A helical glutamate, flanked by methionines and lysines, sat in the middle of the binding site on the target, an archaeal ArnR1-like winged helix-turn-helix domain-containing protein. The binder was a nanobody of 119 residues. All structures and binding effects described here were predicted by computation, and none was measured in a laboratory.

Target sequence: MELLKAIGFIKRGKNRKEIFMNLDKPMMPSELVMKIYKSNSNTYFNLVSRALSELKDKKLVEVVNPEERTGRIYRRTKEGEKVAKELK

Starting binder: QLQLVETGGGLVKPGGSLRLSCVVSGFSVSRYIMAWVRQAPGKELEWVSSISQITDSIYYEDSVKGRFTISTDNAKNTLYLQMSSLKPEDTAVYYCARLDDGDKFKEYWGQGTQVTVSS

The predicted pose of the binder on its target:
């Protein structure tokens, strides 16, 4: 995905930029929910999970531990880190 | 068979301190996100703090930052909340919770312990 297209994609999402930028280290969805929204509701969990899925489909984030049953840990990819630098 | 048992609540004057404990059985506190949640009378549930030993992360709700400290003792399989500089607004039932971030969000929590901050 081209850098400018990735920046545009992230900026157009209502919550996408905030979730992407707050993923500054490997984190689980509930940790992002608590960091950003100070909440544990299913609504925020679903919102964060959808944003992470969209970012993963664009290869801007990845799952670190796909076989773990306790929760998926997400991190920005190398391409995602380049985009994050441009969005600071 | 999961059990989370909270203790350490009580009546305390403003400015006082309490330490809440949550003794866990059926799973290891080190392998899940552990949290404290509270409910004041007539109010919705409010997240207080969480700890993940998986990602080495600790989070606090803004109104308790600098006053509350979450911690674990893995040998005792116990989660703690050290509360200091207590305010009447901290009056609530406090619950220990385990969060599952699998395919679906799930919460498991105990029966709660009452904290009352009053003159």
């Amino acid at each position: 995905m081209e850098l400018l297209k990735a920046i545009g994609f992230i900026k157009r999402g209502k919550n996408r930029k905030e979730i992407f930028m707050n993923l500054d280290k490997p984190m689980m969805p509930s940790e992002l929910v608590m960091k950003i929204y100070k909440s544990n509701s299913n609504t925020y969990f679903n919102l964060v999970s959808r944003a992470l899925s969209e970012l993963k489909d664009k290869k801007l984030v990845e799952v670190v531990n796909p076989e773990e049953r306790t929760g998926r840990i997400y991190r920005r990819t190398k391409e995602g880190e380049k985009v994050a630098k441009e969005l600071k | 068979q999961l059990q989370l048992v909270e203790t350490g609540g009580g009546l305390v004057k403003p400015g006082g301190s309490l330490r809440l404990s949550c003794v866990v059985s059926g799973f290891s506190v080190s392998r899940y996100i552990m949290a404290w949640v509270r409910q004041a009378p007539g109010k919705e549930l409010e997240w207080v703090s969480s700890i993940s030993q998986i990602t080495d992360s600790i989070y606090y709700e803004d109104s308790v930052k600098g006053r509350f400290t979450i911690s674990t003792d893995n040998a005792k399989n116990t989660l703690y909340l050290q509360m200091s500089s207590l305010k009447p607004e901290d009056t609530a039932v406090y619950y220990c919770a385990r969060l599952d971030d699998g395919d679906k969000f799930k919460e498991y929590w105990g029966q709660g312990t009452q904290v009352t901050v009053s003159s």

Numbering is sequential along each chain and follows no antibody scheme. The glutamate, target E31, faced the binder's CDR2 loop, while CDR3 lay against target S30, N40 and F45. Each step mutated the running best, initially the starting binder, and mutations were carried forward only if the design improved.

Step 1 was L99->I in CDR3, where the leucine rested against target M34. Once this mutation was introduced, the binder was predicted to be neither tighter nor weaker. The isoleucine only grazed target S30, so moving the branch of a hydrophobic side chain apparently offered little.

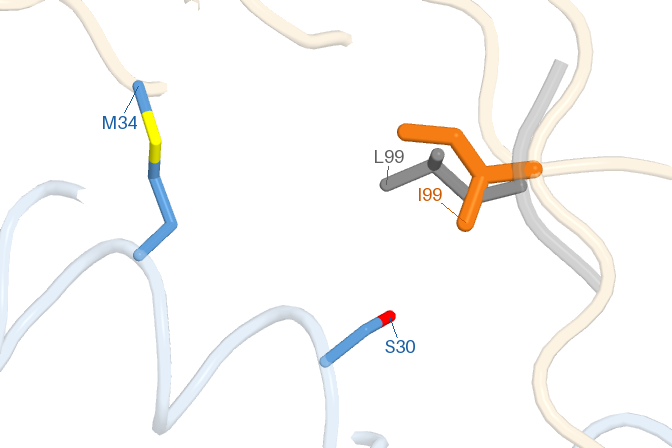
L99->I is shown with the old side chain in gray, the new one in orange, and target S30 and M34 in blue. Each close-up shows one of several predicted models, with close polar atoms joined by dashes; a bond that most other predictions lack is treated as absent in the text.

Step 2, Y32->N + D56->Y, changed two peripheral residues: Y32 in CDR1 brushed target T70, and D56 in CDR2 brushed target K25. Versus the running best, the pair was predicted to bind worse. The variant could not be placed reliably, and such faint original contacts did not explain the loss.

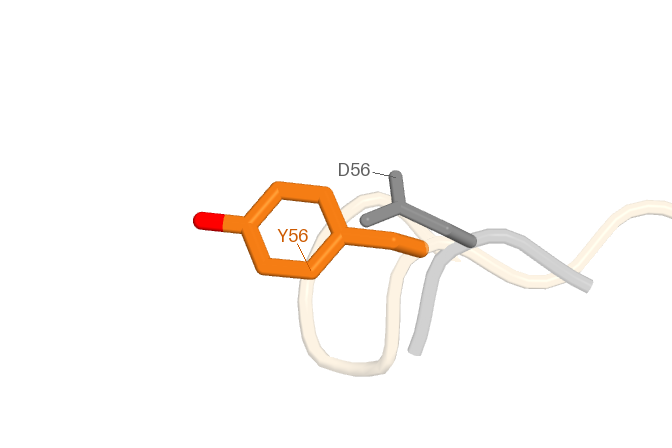
D56->Y is shown, with no target residue near enough to be drawn.

Step 3, E107->V, replaced a CDR3 glutamate that hydrogen bonded to target N40. In this model, the mutation appeared to leave the binder no better or worse at binding. The valine found no lasting contact, and binder D101 slipped off target P29. The hydrogen bond was probably worth little here, as is common when water can substitute for a polar partner.

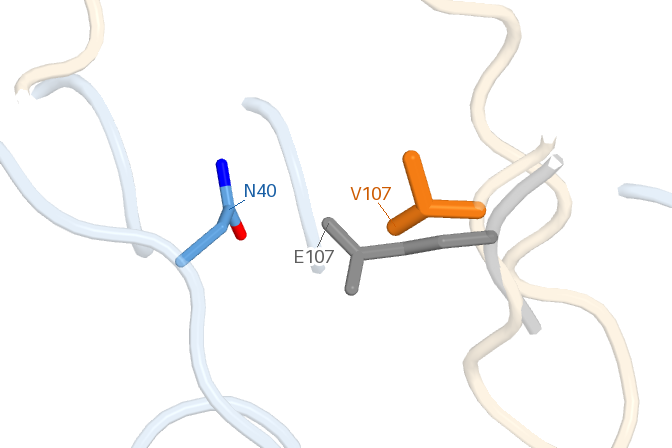
E107->V is shown beside target N40.

Step 4, L99->T, returned to the leucine lying against target M34. The way I saw it, this was a predicted gain for binding, and T99 joined the running best. The threonine still leaned on M34, so the contacts alone did not explain the gain. Since isoleucine had changed nothing, smaller size or the hydroxyl may have mattered more than branching.

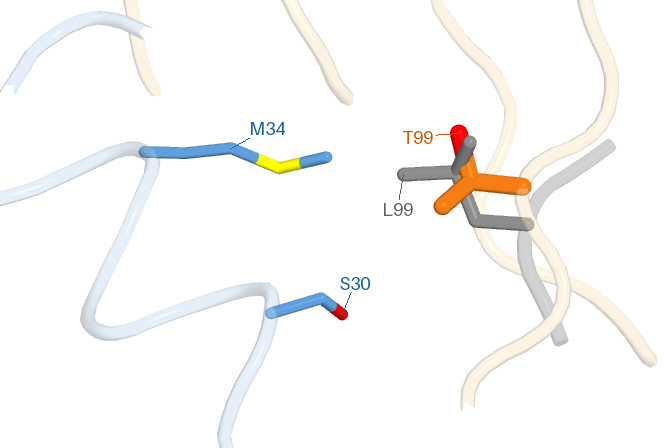
L99->T is shown with target S30 and M34.

Step 5 was I54->E + T55->F in CDR2. I54 touched target M28, while T55 hydrogen bonded to target E31 and nestled against it and I73. Once both were introduced, the binder became far weaker in the prediction, with no dependable pose. A carboxylate beside methionine, or a bulky ring replacing a hydrogen bond donor, could each have been responsible.

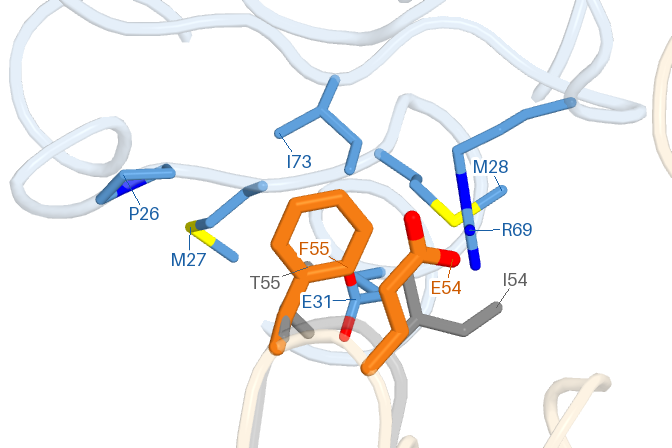
I54->E + T55->F is laid onto the earlier design's pose, near target M28, E31 and I73.

Step 6, T55->M + S57->D, replaced two hydroxyl groups bonded to target E31, of which S57 also reached target K25. Versus the running best, the variant was computed to bind far worse. Its placement was uncertain, but neither new side chain could normally donate a hydrogen bond, and the aspartate may have repelled E31.

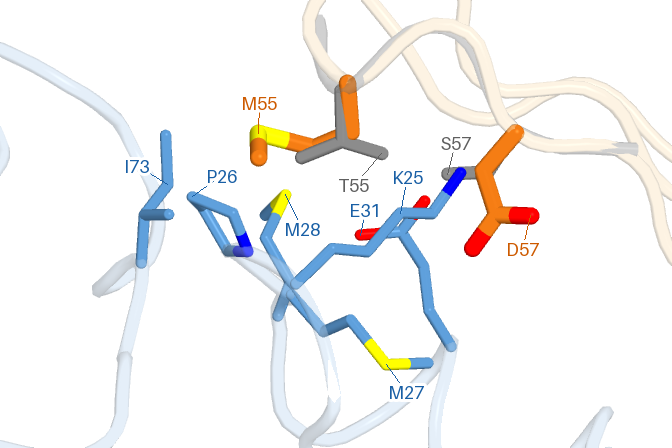
T55->M + S57->D is laid onto the earlier design's pose, near target K25, E31 and I73.

Step 7 was K104->Y + F105->I in CDR3. K104 skimmed target F45, whereas F105 spread across target S30, N40, S41, N42 and F45. In this model, the pair appeared to leave the binder much worse at binding. No trustworthy pose emerged. Isoleucine, branched close to the backbone, may have fitted that patch poorly, although the tyrosine could also have contributed.

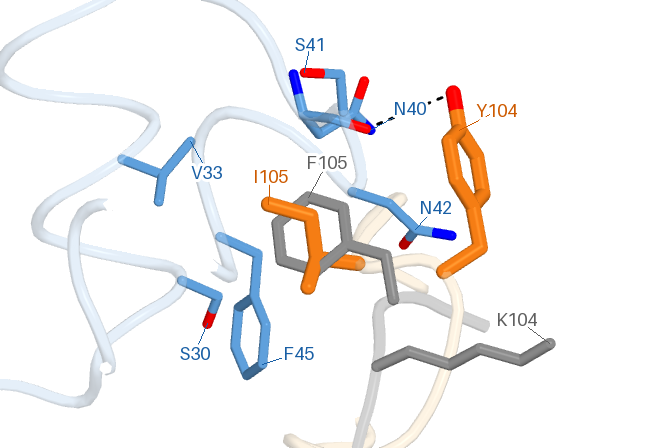
K104->Y + F105->I is shown with target S30, N40, N42 and F45.

Step 8 was I33->L + E107->S. I33 in CDR1 lay against target M28 and M34, and E107 hydrogen bonded to target N40. I read this as a large predicted loss for binding, and the complex had no settled geometry. Because valine had been tolerated at binder position 107, suspicion fell on the altered shape at 33, but neither mutation was tested alone.

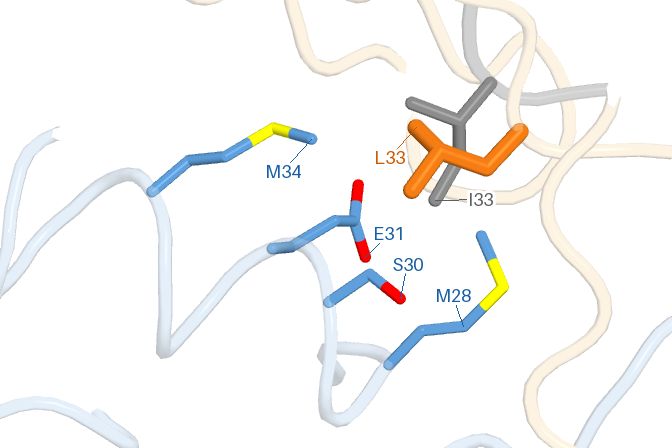
I33->L is shown among target M28, S30, E31 and M34.

Step 9 was S52->Y + Y59->R in CDR2. S52 hydrogen bonded to target E31, and Y59 covered target M27, E31, M34 and K35. With these mutations in place, the binder was predicted to be weaker. Its new contacts could not be assigned. The tyrosine may have crowded E31, and the arginine would have put a positive charge near K35.

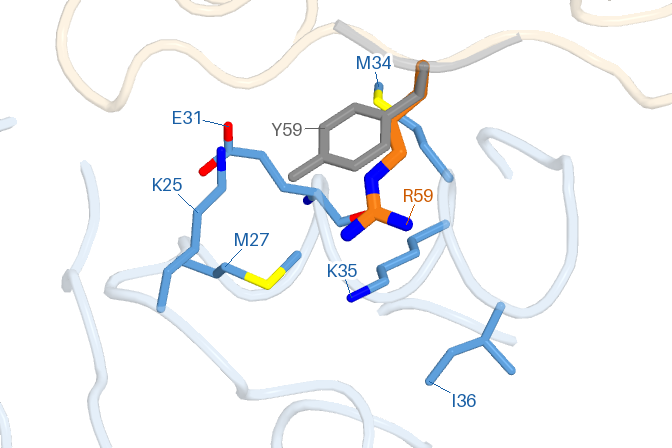
Y59->R is laid onto the earlier design's pose, near target M27, E31, M34 and K35.

Step 10, S57->E + E107->S, altered the serine bonded to target K25 and E31 and the glutamate bonded to target N40. Versus the running best, it was expected to bind far worse, and it gave no reliable pose. Both variants with an acid at binder position 57 had now fared badly, consistent with repulsion from E31, though each carried a second mutation.

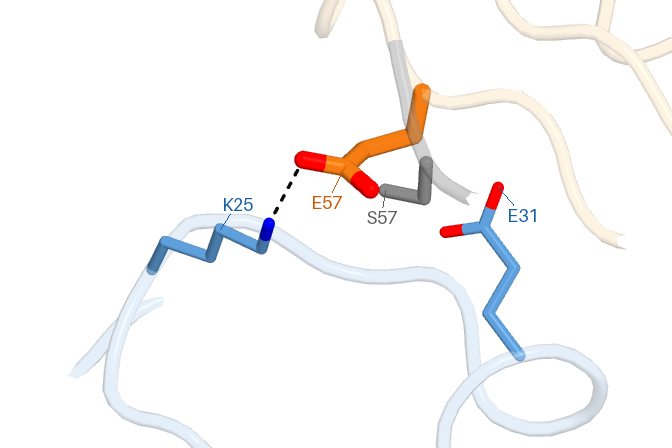
S57->E is shown with target K25 and E31.

Step 11, S57->N + F105->L, changed that same serine and the phenylalanine lying across target S30, N40 to N42 and F45. In this model, the pair appeared to leave the binder far better at binding, and both mutations entered the running best. N57 kept the hydrogen bonds to target K25 and E31 and added one to the backbone of target P26, while binder Y59 gained one to E31. L105 sat against target N40 and F45, its backbone bonding to target N42. The amide's longer reach, a better fit of leucine, or both could have produced the gain.

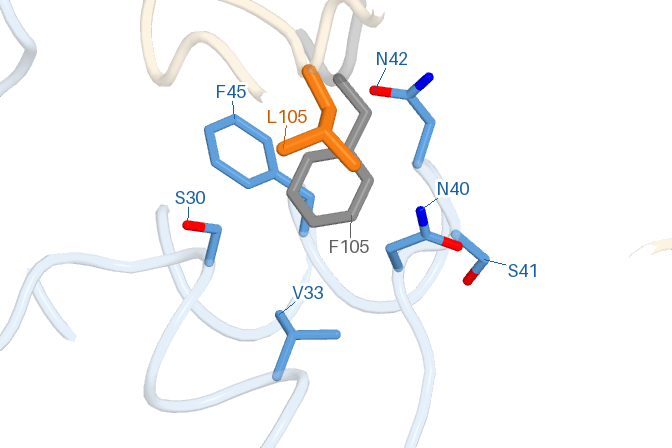
F105->L is shown with target S30, N40, N42 and F45.

Step 12 was N57->F + Y59->I. N57 bonded to target K25, P26 and E31, while Y59 bonded to E31 and covered target M27, M34 and K35. To my eye, this was a loss for modelled binding. F57 settled on M27, E31 and K35, and I59 reached only M34 and K35. New hydrogen bonds from binder S52 to E31, and from the backbone of binder T55 and D56 to K25, apparently did not repay what was surrendered.

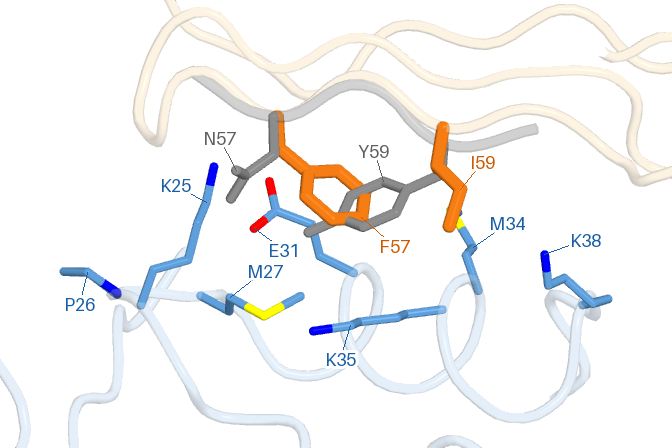
N57->F + Y59->I is shown with target K25, M27, E31, M34 and K35.

Step 13, N57->W + D100->E, replaced the same hydrogen bonding asparagine and a CDR3 aspartate with no stable target contact. Once these were introduced, the binder became tighter in the prediction and took over as the running best. W57 stretched across target M27, E31, M34 and K35, while E100 merely brushed target T70. The hydrogen bonds from binder S52, T55 and D56 appeared again, although binder W47, S50 and Y59 each gave up some packing. The broad indole, suited to methionines and the aliphatic stem of lysine, seemed the likelier contributor, but it was not isolated.

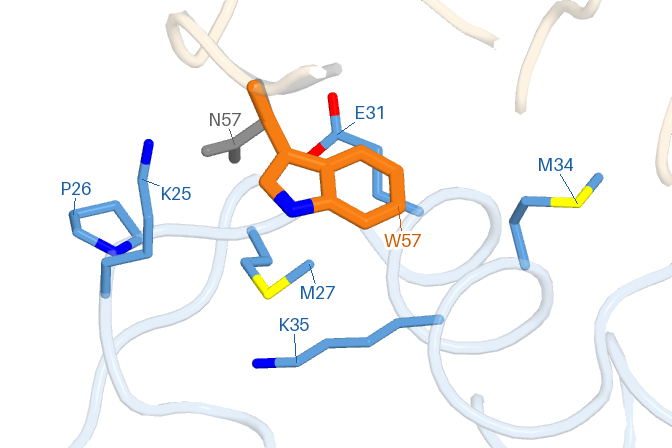
N57->W is shown with target M27, E31, M34 and K35.

Step 14 was D101->N + L105->S. D101 hydrogen bonded to the side chain and backbone of target S30 and touched target M28 and F45. L105 contacted target S30, N40 to N42 and F45. Versus the running best, the pair was predicted to bind far worse. N101 turned toward the backbone of target G71 and R72, and S105 held no steady contact. Both mutations probably loosened the grip of CDR3 around S30 and F45.

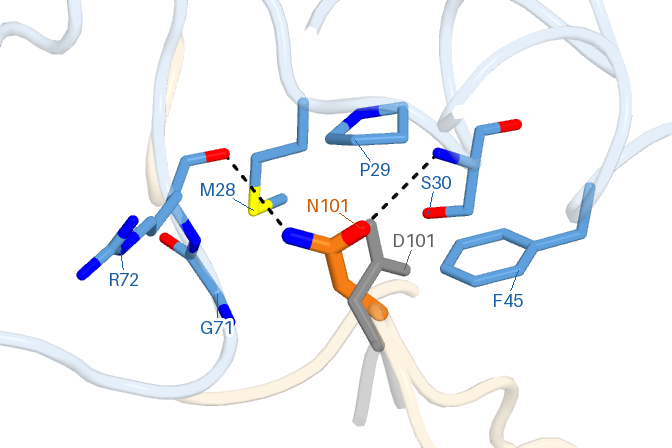
D101->N is shown with target M28, S30, F45, G71 and R72.

Step 15, T99->L + L105->F, restored two starting residues. By now T99 hydrogen bonded to target N40, which L105 also touched along with target S30, S41 and F45. In this model, the reversal appeared to leave the binder much worse at binding. L99 lay on target M34 without the bond to N40, and F105 touched target N40, N42 and F45 without the backbone bond to N42. Extra hydrophobic bulk seemingly could not replace those polar links.

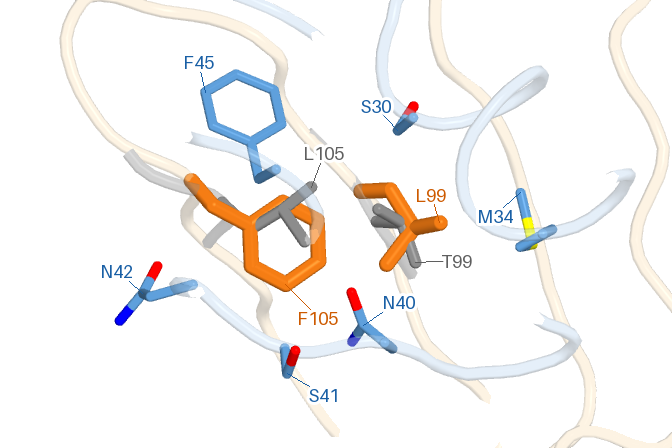
T99->L + L105->F is shown with target M34, N40, N42 and F45.

Step 16, S50->P + L105->S, changed a CDR2 serine that scarcely reached target M34 and the leucine beside target N40 and F45. As I saw it, this was a large loss for predicted binding. P50 pressed on M34, but S105 lost hold of the target, and binder K104 met target N40 and S41 instead. Losing the leucine was a plausible cause, though proline may also have strained the backbone.

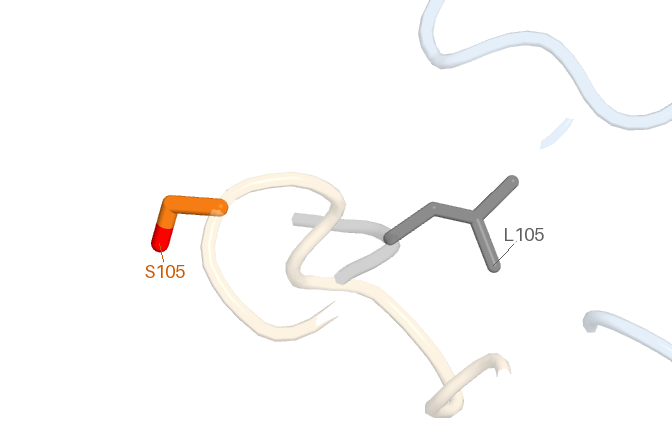
L105->S is shown with the old binder laid onto the new pose and no target residue close enough to draw.

Step 17, L105->T, changed only the leucine that contacted target S30, N40 to N42 and F45. Once threonine was introduced, the binder was computed to be far weaker. T105 made no persistent contact, and the bond from binder T99 to target N40 disappeared, along with some packing by binder I33 and W47. This isolated position 105 and suggested that a short polar side chain could not fill the patch.

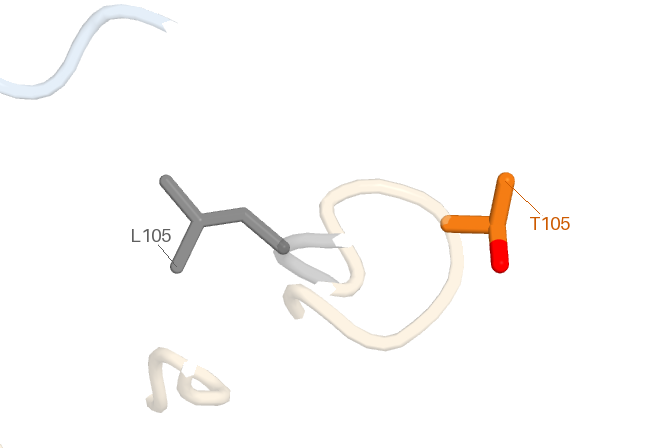
L105->T is shown with the old binder laid onto the new pose and no target residue within drawing range.

Step 18 was D101->S + K104->E. D101 hydrogen bonded to target S30, while K104 only skirted target N42 and F45. Versus the running best, the variant was predicted to bind far worse, and its position on the target was unresolved. As in step 14, losing the carboxylate at S30 may have mattered, though the charge reversal could not be excluded.

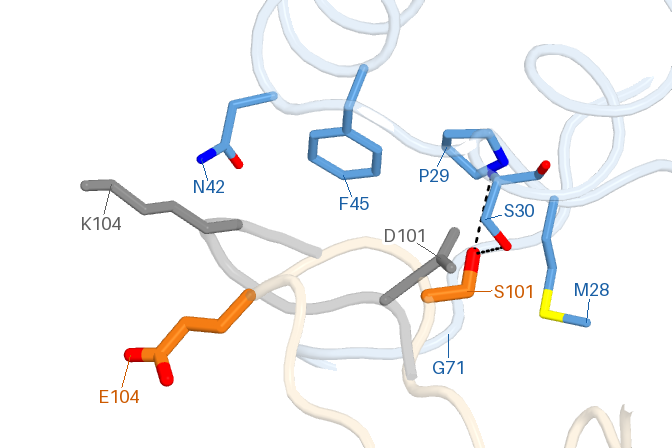
D101->S + K104->E is shown with target M28, S30, N42 and F45.

Step 19, D103->P, replaced a CDR3 aspartate in light contact with target F45 and N46. In this model, the mutation appeared to leave the binder far worse at binding. The proline only grazed target F45 and T70, while binder D101 lost its packing against F45 and binder L105 left target S30. Proline restricts the backbone, so it probably distorted the loop that presented those neighbours.

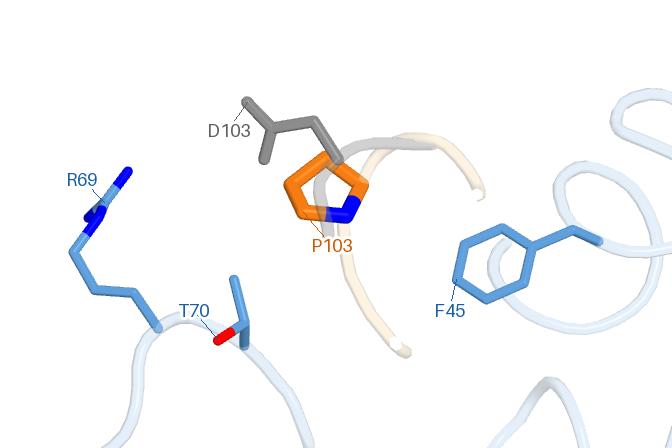
D103->P is shown with target F45, R69 and T70.

The best design overall came from step 13 and carried S57->W + L99->T + D100->E + F105->L relative to the start. It was predicted to bind far better than the starting binder, with moderate confidence in the modelled interface.

Final binder: QLQLVETGGGLVKPGGSLRLSCVVSGFSVSRYIMAWVRQAPGKELEWVSSISQITDWIYYEDSVKGRFTISTDNAKNTLYLQMSSLKPEDTAVYYCARTEDGDKLKEYWGQGTQVTVSS

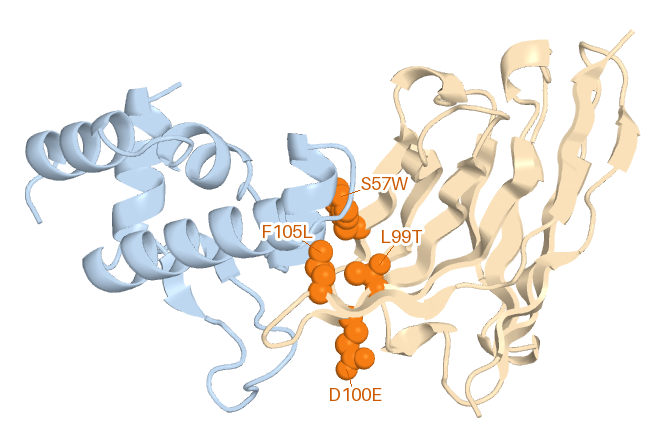
The whole final complex is shown with the target in pale blue, the binder in pale orange, and side chains that differ from the start as orange spheres.

The predictions favored a binder that held two neighbouring patches. Around target E31, they favored small hydrogen bond donors at binder positions 52 and 55, surrounded by hydrophobic side chains: I33 against E31 itself, I54 on target M28 and I73, and framework W47 with W57 and Y59 on target M34. Position 57 accommodated either a hydrogen bonding asparagine or, in the best design, a broad tryptophan. Around target S30, N40 and F45, they favored a small hydroxyl-bearing threonine at binder position 99, an aspartate at 101 to accept hydrogen bonds from S30, and a leucine at 105. The hydrogen bond from binder E107 looked dispensable in the starting design.

The clearest things to avoid, each shown by a single mutation, were a short polar side chain at binder position 105 and proline at 103. With less certainty, because the mutations came in pairs, the predictions also disfavored acids at 54 or 57, bulky replacements at 52 or 55, and giving up I33, Y59 or D101.